# Mutating an antibody Fv against flagellar protein FliS

Target, FliS from Chloroflexota: MASVTELYQSNAALTASPLVRLLTVYDYALSACRQERLEELGKALRVLRESLDFTYPIAYQLAAIYQWCGELGRKGSFAEAGRLLRELRDAWAMAGRALNASSSVSGEEPYRRPLQRVHAMV

Starting heavy (HC) and light (LC) variable domains, each numbered sequentially: VH: EVQLLESGGDLIQPGGSLRLSCAASGVTLSGFEMSWVRQAPGKGLEWVSIIFPGGNTFYADSVKGRFTISRDNSKNTLYLQMHSLRAEDTAVYYCARLGFPLSMDVWGKGTTVTVSS VL: DIVMTQSPSFLSASVGDRVTITCRASQGIIFFLAWYQQKPGKAPKLLIQAISSLLSGVPSRFSGSGSGTEFTLTISSLQPEDFATYYCQQTLLWPLTFGQGTKVEIK

This is the structural model for those sequences.
Amino acid sequence: MASVTELYQSNAALTASPLVRLLTVYDYALSACRQERLEELGKALRVLRESLDFTYPIAYQLAAIYQWCGELGRKGSFAEAGRLLRELRDAWAMAGRALNASSSVSGEEPYRRPLQRVHAMV
Amino acid sequence: EVQLLESGGDLIQPGGSLRLSCAASGVTLSGFEMSWVRQAPGKGLEWVSIIFPGGNTFYADSVKGRFTISRDNSKNTLYLQMHSLRAEDTAVYYCARLGFPLSMDVWGKGTTVTVSS
Amino acid sequence: DIVMTQSPSFLSASVGDRVTITCRASQGIIFFLAWYQQKPGKAPKLLIQAISSLLSGVPSRFSGSGSGTEFTLTISSLQPEDFATYYCQQTLLWPLTFGQGTKVEIK
Repeated sequence: MASVTELYQSNAALTASPLVRLLTVYDYALSACRQERLEELGKALRVLRESLDFTYPIAYQLAAIYQWCGELGRKGSFAEAGRLLRELRDAWAMAGRALNASSSVSGEEPYRRPLQRVHAMV
Repeated sequence: EVQLLESGGDLIQPGGSLRLSCAASGVTLSGFEMSWVRQAPGKGLEWVSIIFPGGNTFYADSVKGRFTISRDNSKNTLYLQMHSLRAEDTAVYYCARLGFPLSMDVWGKGTTVTVSS
Repeated sequence: DIVMTQSPSFLSASVGDRVTITCRASQGIIFFLAWYQQKPGKAPKLLIQAISSLLSGVPSRFSGSGSGTEFTLTISSLQPEDFATYYCQQTLLWPLTFGQGTKVEIK
């Protein structure tokens, strides 16, 4: 199986929307949690943490969560790490659908999503 | 055992200045987010300020420009420097260590600030 | 600012009662919710983090639930030491904000 770095840098990832790229990293992390693969979880969390743009205040909360999930993995608590990451993933996905619907109705350029934008280089 | 102990609370007139201290034992403060929370007499809890391990800070709007949170790692001590004090700043001030995810898992005993003519 | 609204503000109950306290956020906060207990003259004590995760040493009669904007703290069988004021807190957005509190008193 390709590493998270290889998936992130693949041609498919480079042509995907920023949201889809972000969700792909989350899905990789979630798979690592289900398989209890500490090294792979750590790699995914590092990609997420290193992509944070701290000009967005929410980046501080997200950094804390990614650090905590790494600590949970090191303690063998992969199920709890997966629960937290799943909830964040679903929140990003839900926000994406809401903004797309609003953009279609208004006909104006949609507002950029501050939550999606906090990971500047997904 | 982790313990936080605040000091420096006093009776002071409006417009005055005061510095609160929070001495920590059983933990090295430099590795944690630290916060001040206040509680006016008979009222609820109000978050005041936070400092991160890297030095970044956030403040409640009611205290921005008047209060400064800081940390002296060599003394393992958190500070809140308060200027231009107002009657509505009257409260018990708690220091707190933040844990996951920015919940306050250790609290000091509090120190009382009274701003009155 | 995210406004946290608790209900009820006061609750009169007897030992052994099941007590439910509700906390509503003015917008979605995911799992960034904590519950605190405060007894008169004492500092608050963290009971629950991330909606439902009990801190070590917190009795199992305490539980938290909810999602989105609606959250509850439940005490399954109230004990004499549980008479206190309870606060919810959101930790998603700055400024961090608390609910106004719910005082649980002896009936």

All structures and binding outcomes here are computed, not measured.

## Step 1

What follows from leucine in place of HC Pro101 and histidine in place of LC Ile30?

Prediction: Predicted affinity falls sharply. Pro101 meets target Ile65, and Ile30 meets target Glu87, Leu88 and Ala91. The variant cannot be placed reliably, so its contacts are unknown.

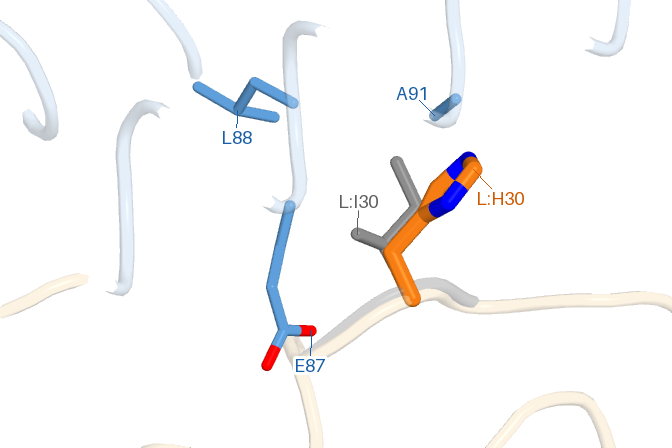
LC His30 near target Glu87, Leu88 and Ala91, overlaid on the earlier pose (old side chain gray, new orange, target blue). Dashes in these pictures mark polar contacts in a single prediction; the text counts only contacts that most of the models share.

## Step 2

What if leucine in place of HC Pro101 accompanies isoleucine in place of LC Leu92?

Prediction: The calculation strongly disfavors the pair. Leu92 touches target Ile58, and its backbone hydrogen-bonds to target Gln61. No dependable pose emerges, but the recurring mutation suggests that proline's rigidity supports CDR-H3.

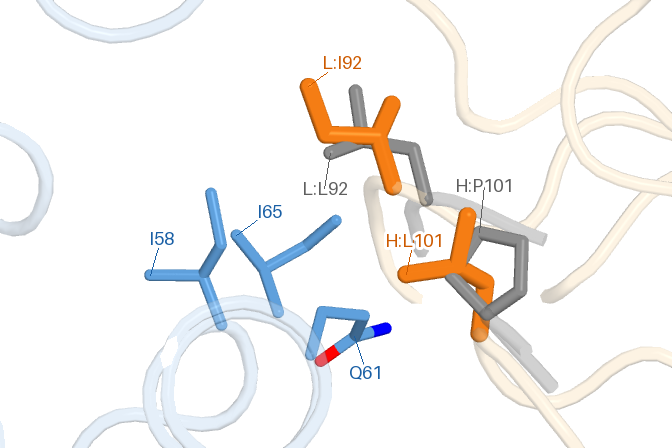
LC Ile92 and HC Leu101 with target Ile58, Gln61 and Ile65.

## Step 3

How do valine in place of HC Asn56 and leucine in place of HC Phe58 fare?

Prediction: Predicted affinity decreases greatly. Both original CDR-H2 residues contact target Tyr60, Asn56 with a hydrogen bond, and Phe58 also meets target Pro57. The replacements remove an amide and a ring, leaving the pose uncertain.

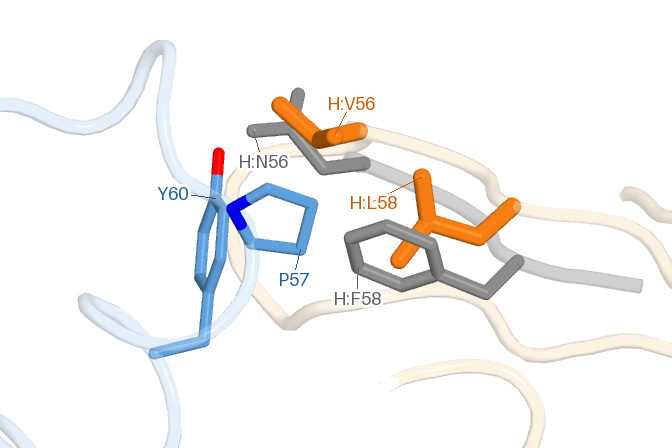
HC Val56 and Leu58 with target Pro57 and Tyr60.

## Step 4

What about phenylalanine in place of HC Leu102, valine in place of LC Leu93 and tyrosine in place of LC Leu96?

Prediction: This variant is predicted to bind more weakly. Leu102 rests against target Gln61, which the other leucines only graze. Added rings might crowd this area, though no reliable structure shows it.

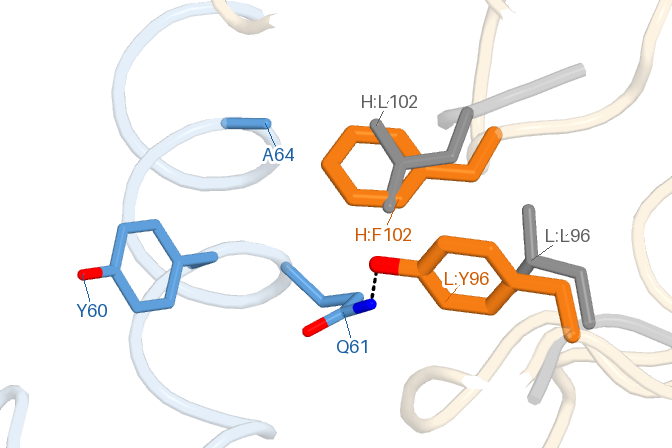
HC Phe102 and LC Tyr96 with target Tyr60, Gln61 and Ala64.

## Step 5

What happens with tyrosine in place of HC Phe52 and glutamate in place of HC Pro101?

Prediction: Predicted affinity falls steeply. The original residues offer nonpolar surfaces to target Tyr60 and Ile65, respectively. A charge beside Ile65 could be costly, but the new contacts are unresolved.

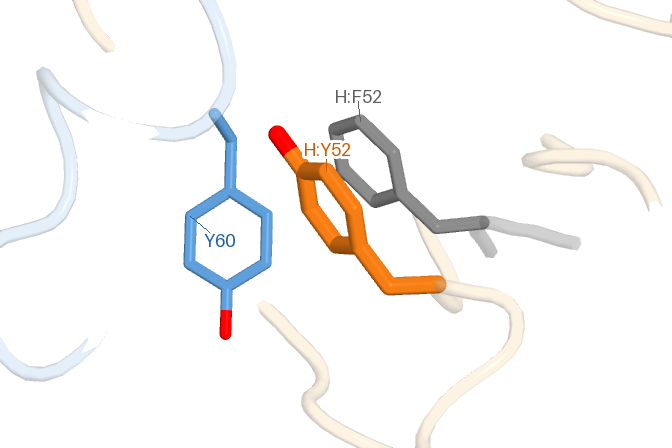
HC Tyr52 with target Tyr60.

## Step 6

What does phenylalanine in place of LC Trp94 do?

Prediction: Predicted affinity decreases. Trp94, in CDR-L3, lies against target Pro57 and Gln61 and hydrogen-bonds to the Pro57 backbone. The new pose is uncertain, but phenylalanine's smaller ring and missing NH donor plausibly explain the loss.

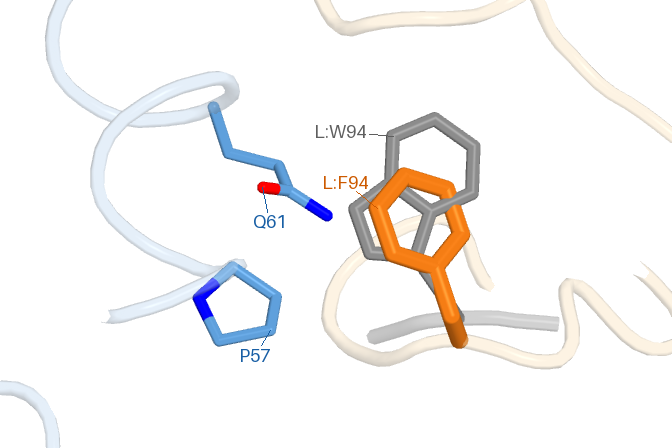
LC Phe94 with target Pro57 and Gln61.

## Step 7

How do tyrosine in place of HC Phe58 and phenylalanine in place of LC Leu93 perform?

Prediction: They are disfavored by the calculation. Phe58 covers target Pro57 and Tyr60, while Leu93 brushes target Ile58 and Gln61. Without a trustworthy pose, the cause stays open.

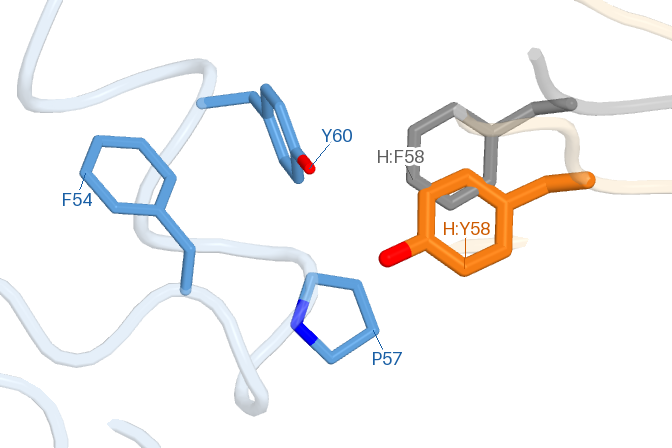
HC Tyr58 with target Phe54, Pro57 and Tyr60.

## Step 8

What comes of lysine in place of HC Phe100 and tyrosine in place of LC Phe32?

Prediction: Predicted affinity rises, making this the running best. Lys100 gives up target Ile65 and Leu84, keeps Trp68 and forms a salt bridge with Glu71. Tyr32 loses target Leu88 but hydrogen-bonds to the Gln61 backbone. HC Pro101, LC Gln49 and LC Ala50 also reach target Trp68. Either new polar pairing could contribute.

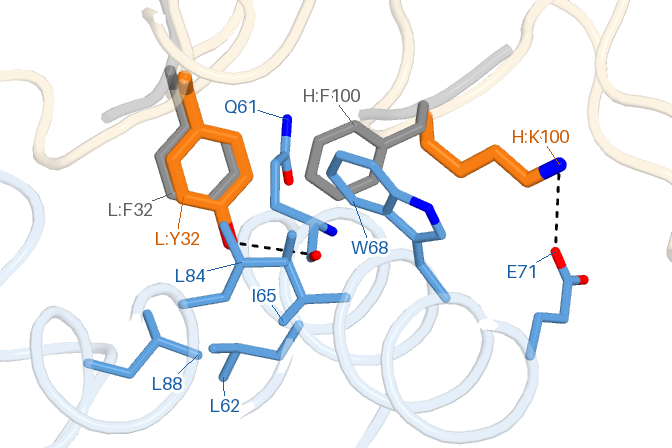
HC Lys100 and LC Tyr32 with target Gln61, Ile65, Trp68 and Glu71.

## Step 9

What results from tyrosine in place of HC Asn56, asparagine in place of LC Phe31 and isoleucine in place of LC Leu92?

Prediction: Relative to step 8, predicted affinity falls. Phe31 covers target Ile65, Leu84, Glu87 and Leu88, a mostly hydrophobic patch that probably suits asparagine poorly. The pose is unreliable, and the other mutations may matter too.

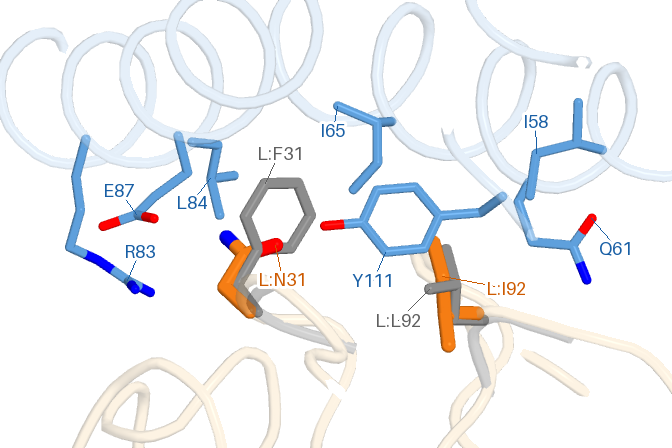
LC Asn31 and Ile92 near target Ile58, Ile65, Leu84 and Tyr111, overlaid on the earlier pose.

## Step 10

What about aspartate in place of HC Gly54 and phenylalanine in place of LC Leu92?

Prediction: The calculation favors the pair, which becomes the running best. Where glycine made no steady contact, Asp54 touches and hydrogen-bonds to target Tyr60, though HC Asn56 loses its packing there. Phe92 keeps target Tyr111 and the backbone bond to Gln61 while adding Ile58. Either mutation may be responsible.

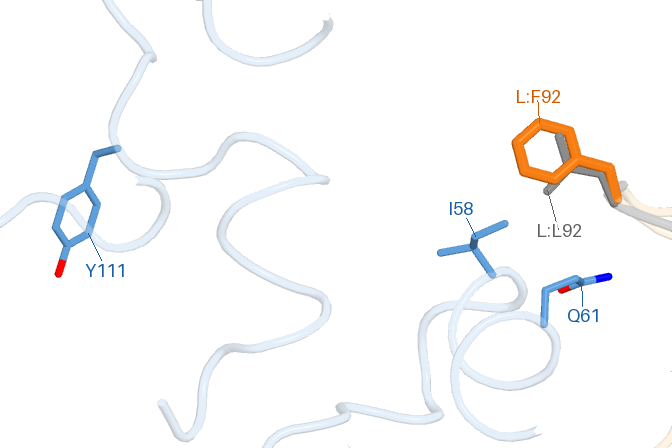
LC Phe92 with target Ile58, Gln61 and Tyr111.

## Step 11

How does tryptophan in place of LC Leu96 fare?

Prediction: Predicted affinity increases, and the mutation is kept. Both residues only skim target Gln61, so direct contact does not explain the gain. The effect may be indirect: HC Asn56 regains packing with target Tyr60 and LC Ile30 with target Ala91, while LC Ala50 leaves target Trp68.

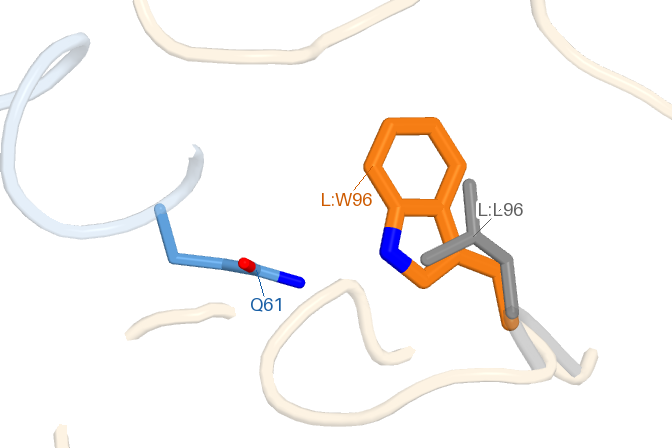
LC Trp96 with target Gln61.

## Step 12

What follows from tryptophan in place of LC Tyr32, asparagine in place of LC Ala50 and tryptophan in place of LC Thr91?

Prediction: The variant is predicted to bind more tightly and becomes the running best. Trp32 trades tyrosine's hydrogen bond for contact with target Leu62 and Leu88. Asn50 keeps a backbone bond to target Arg83 and adds Leu84. Trp91 lies against target Gln61 and Ile65, where threonine only grazed Gln61. Together they probably bury more hydrophobic helix surface.

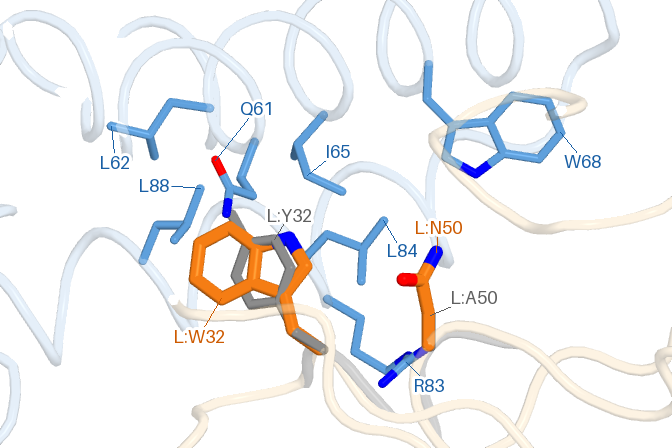
LC Trp32 and Asn50 with target Gln61, Leu62, Ile65, Arg83, Leu84 and Leu88.

## Step 13

What happens with histidine in place of HC Phe52 and leucine in place of HC Asp54?

Prediction: Predicted affinity decreases. His52 still meets target Tyr60, but Leu54 cannot replace aspartate's hydrogen bond to it. LC Trp94 also loses a bond to target Gln61, while the LC Trp91 backbone gains one. A weaker hold on Tyr60 is one possible cause.

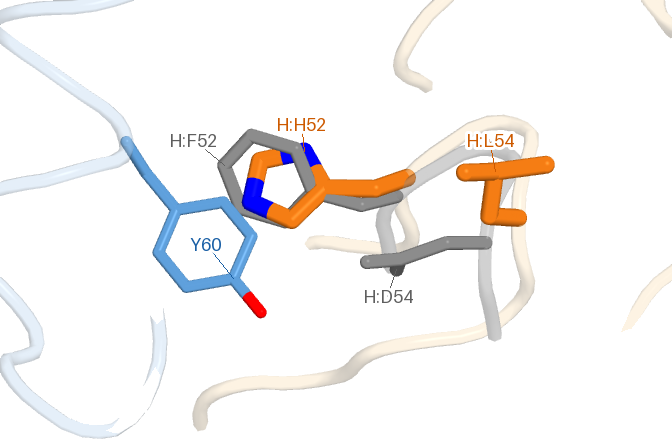
HC His52 and Leu54 with target Tyr60.

## Step 14

What does methionine in place of LC Phe92 do?

Prediction: Predicted affinity is essentially unchanged, and Phe92 stays. Met92 retains target Tyr111 and the backbone bond to Gln61. It loses target Ile58, which LC Trp32 picks up, perhaps compensating.

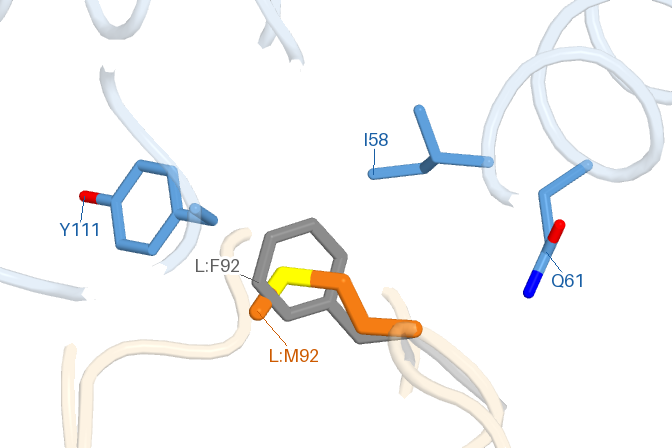
LC Met92 with target Ile58, Gln61 and Tyr111.

## Step 15

How does valine in place of HC Asn56 perform alone?

Prediction: Predicted affinity holds about level, so Asn56 remains. Valine still touches target Tyr60, although the hydrogen bonds from HC positions 54 and 56 both disappear. These bonds seem dispensable, casting suspicion on HC His52 in step 13 and, on a different background, HC Leu58 in step 3.

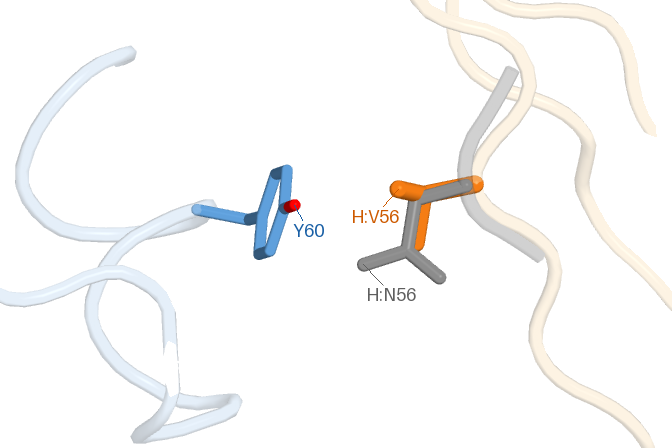
HC Val56 with target Tyr60.

## Step 16

What about leucine in place of HC Phe58, isoleucine in place of HC Pro101 and methionine in place of LC Ser52?

Prediction: The variant is predicted to bind far more weakly. Leu58 keeps target Pro57 but loses Tyr60, and Ile101 keeps target Trp68 but loses Ala64 and Ile65. Met52's closer contact with target Arg83 apparently cannot offset the lost packing.

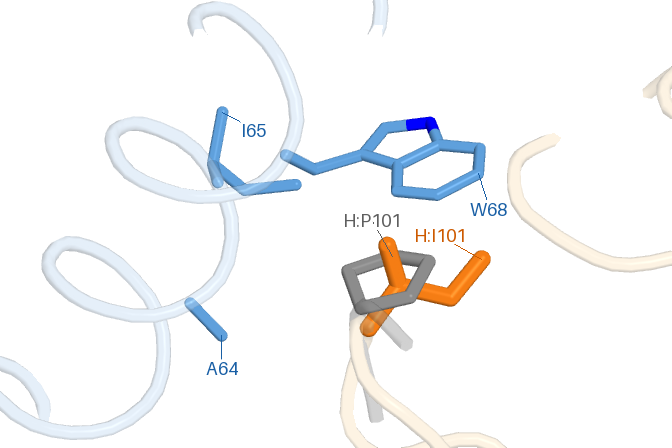
HC Ile101 with target Ala64, Ile65 and Trp68.

## Step 17

What results from tryptophan in place of HC Asn56, valine in place of LC Trp32 and tyrosine in place of LC Ser52?

Prediction: Predicted affinity falls heavily. Valine is probably too small to span target Gln61, Leu62, Ile65 and Leu88 as Trp32 does. The new rings might also crowd target Tyr60 and Arg83, but the pose is unresolved.

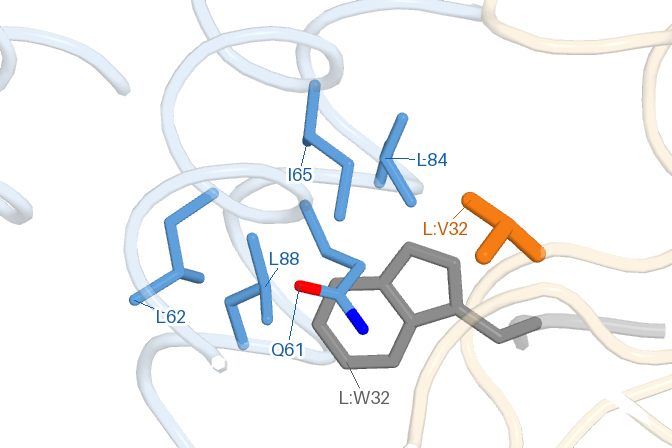
LC Val32 with target Gln61, Leu62, Ile65, Leu84 and Leu88.

## What the predictions favor

The overall best comes from step 12, with a confidently modelled interface and far higher predicted affinity than the start. It carries HC Asp54 and Lys100, and LC Trp32, Asn50, Trp91, Phe92 and Trp96.

Final sequence: VH: EVQLLESGGDLIQPGGSLRLSCAASGVTLSGFEMSWVRQAPGKGLEWVSIIFPDGNTFYADSVKGRFTISRDNSKNTLYLQMHSLRAEDTAVYYCARLGKPLSMDVWGKGTTVTVSS VL: DIVMTQSPSFLSASVGDRVTITCRASQGIIFWLAWYQQKPGKAPKLLIQNISSLLSGVPSRFSGSGSGTEFTLTISSLQPEDFATYYCQQWFLWPWTFGQGTKVEIK

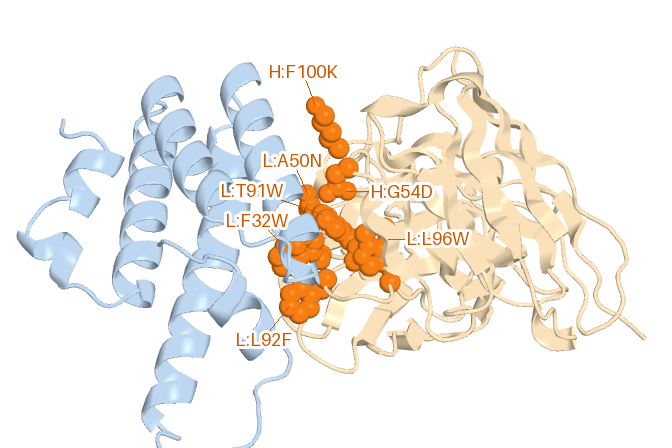
The final complex, with the target pale blue, the binder pale orange and mutated side chains as orange spheres.

The predictions favor large aromatics at LC 31, 32 and 91 over the target's helical patch of Leu62, Ile65, Leu84 and Leu88 and neighboring Gln61. They favor tryptophan at LC 94, bonded to the target Pro57 backbone, and at LC 96. LC 92 accepts phenylalanine or methionine.

On the heavy chain, the favored design has phenylalanines at 52 and 58 against target Tyr60, lysine at 100 paired with target Glu71, and proline at 101 against target Ala64, Ile65 and Trp68. HC 56 tolerates valine.

The calculations argue against shrinking LC Trp94. Variants that replace HC Phe52, Phe58 or Pro101, shrink LC 31 or 32, or put isoleucine at LC 92 are also disfavored, though none of those mutations is tested alone.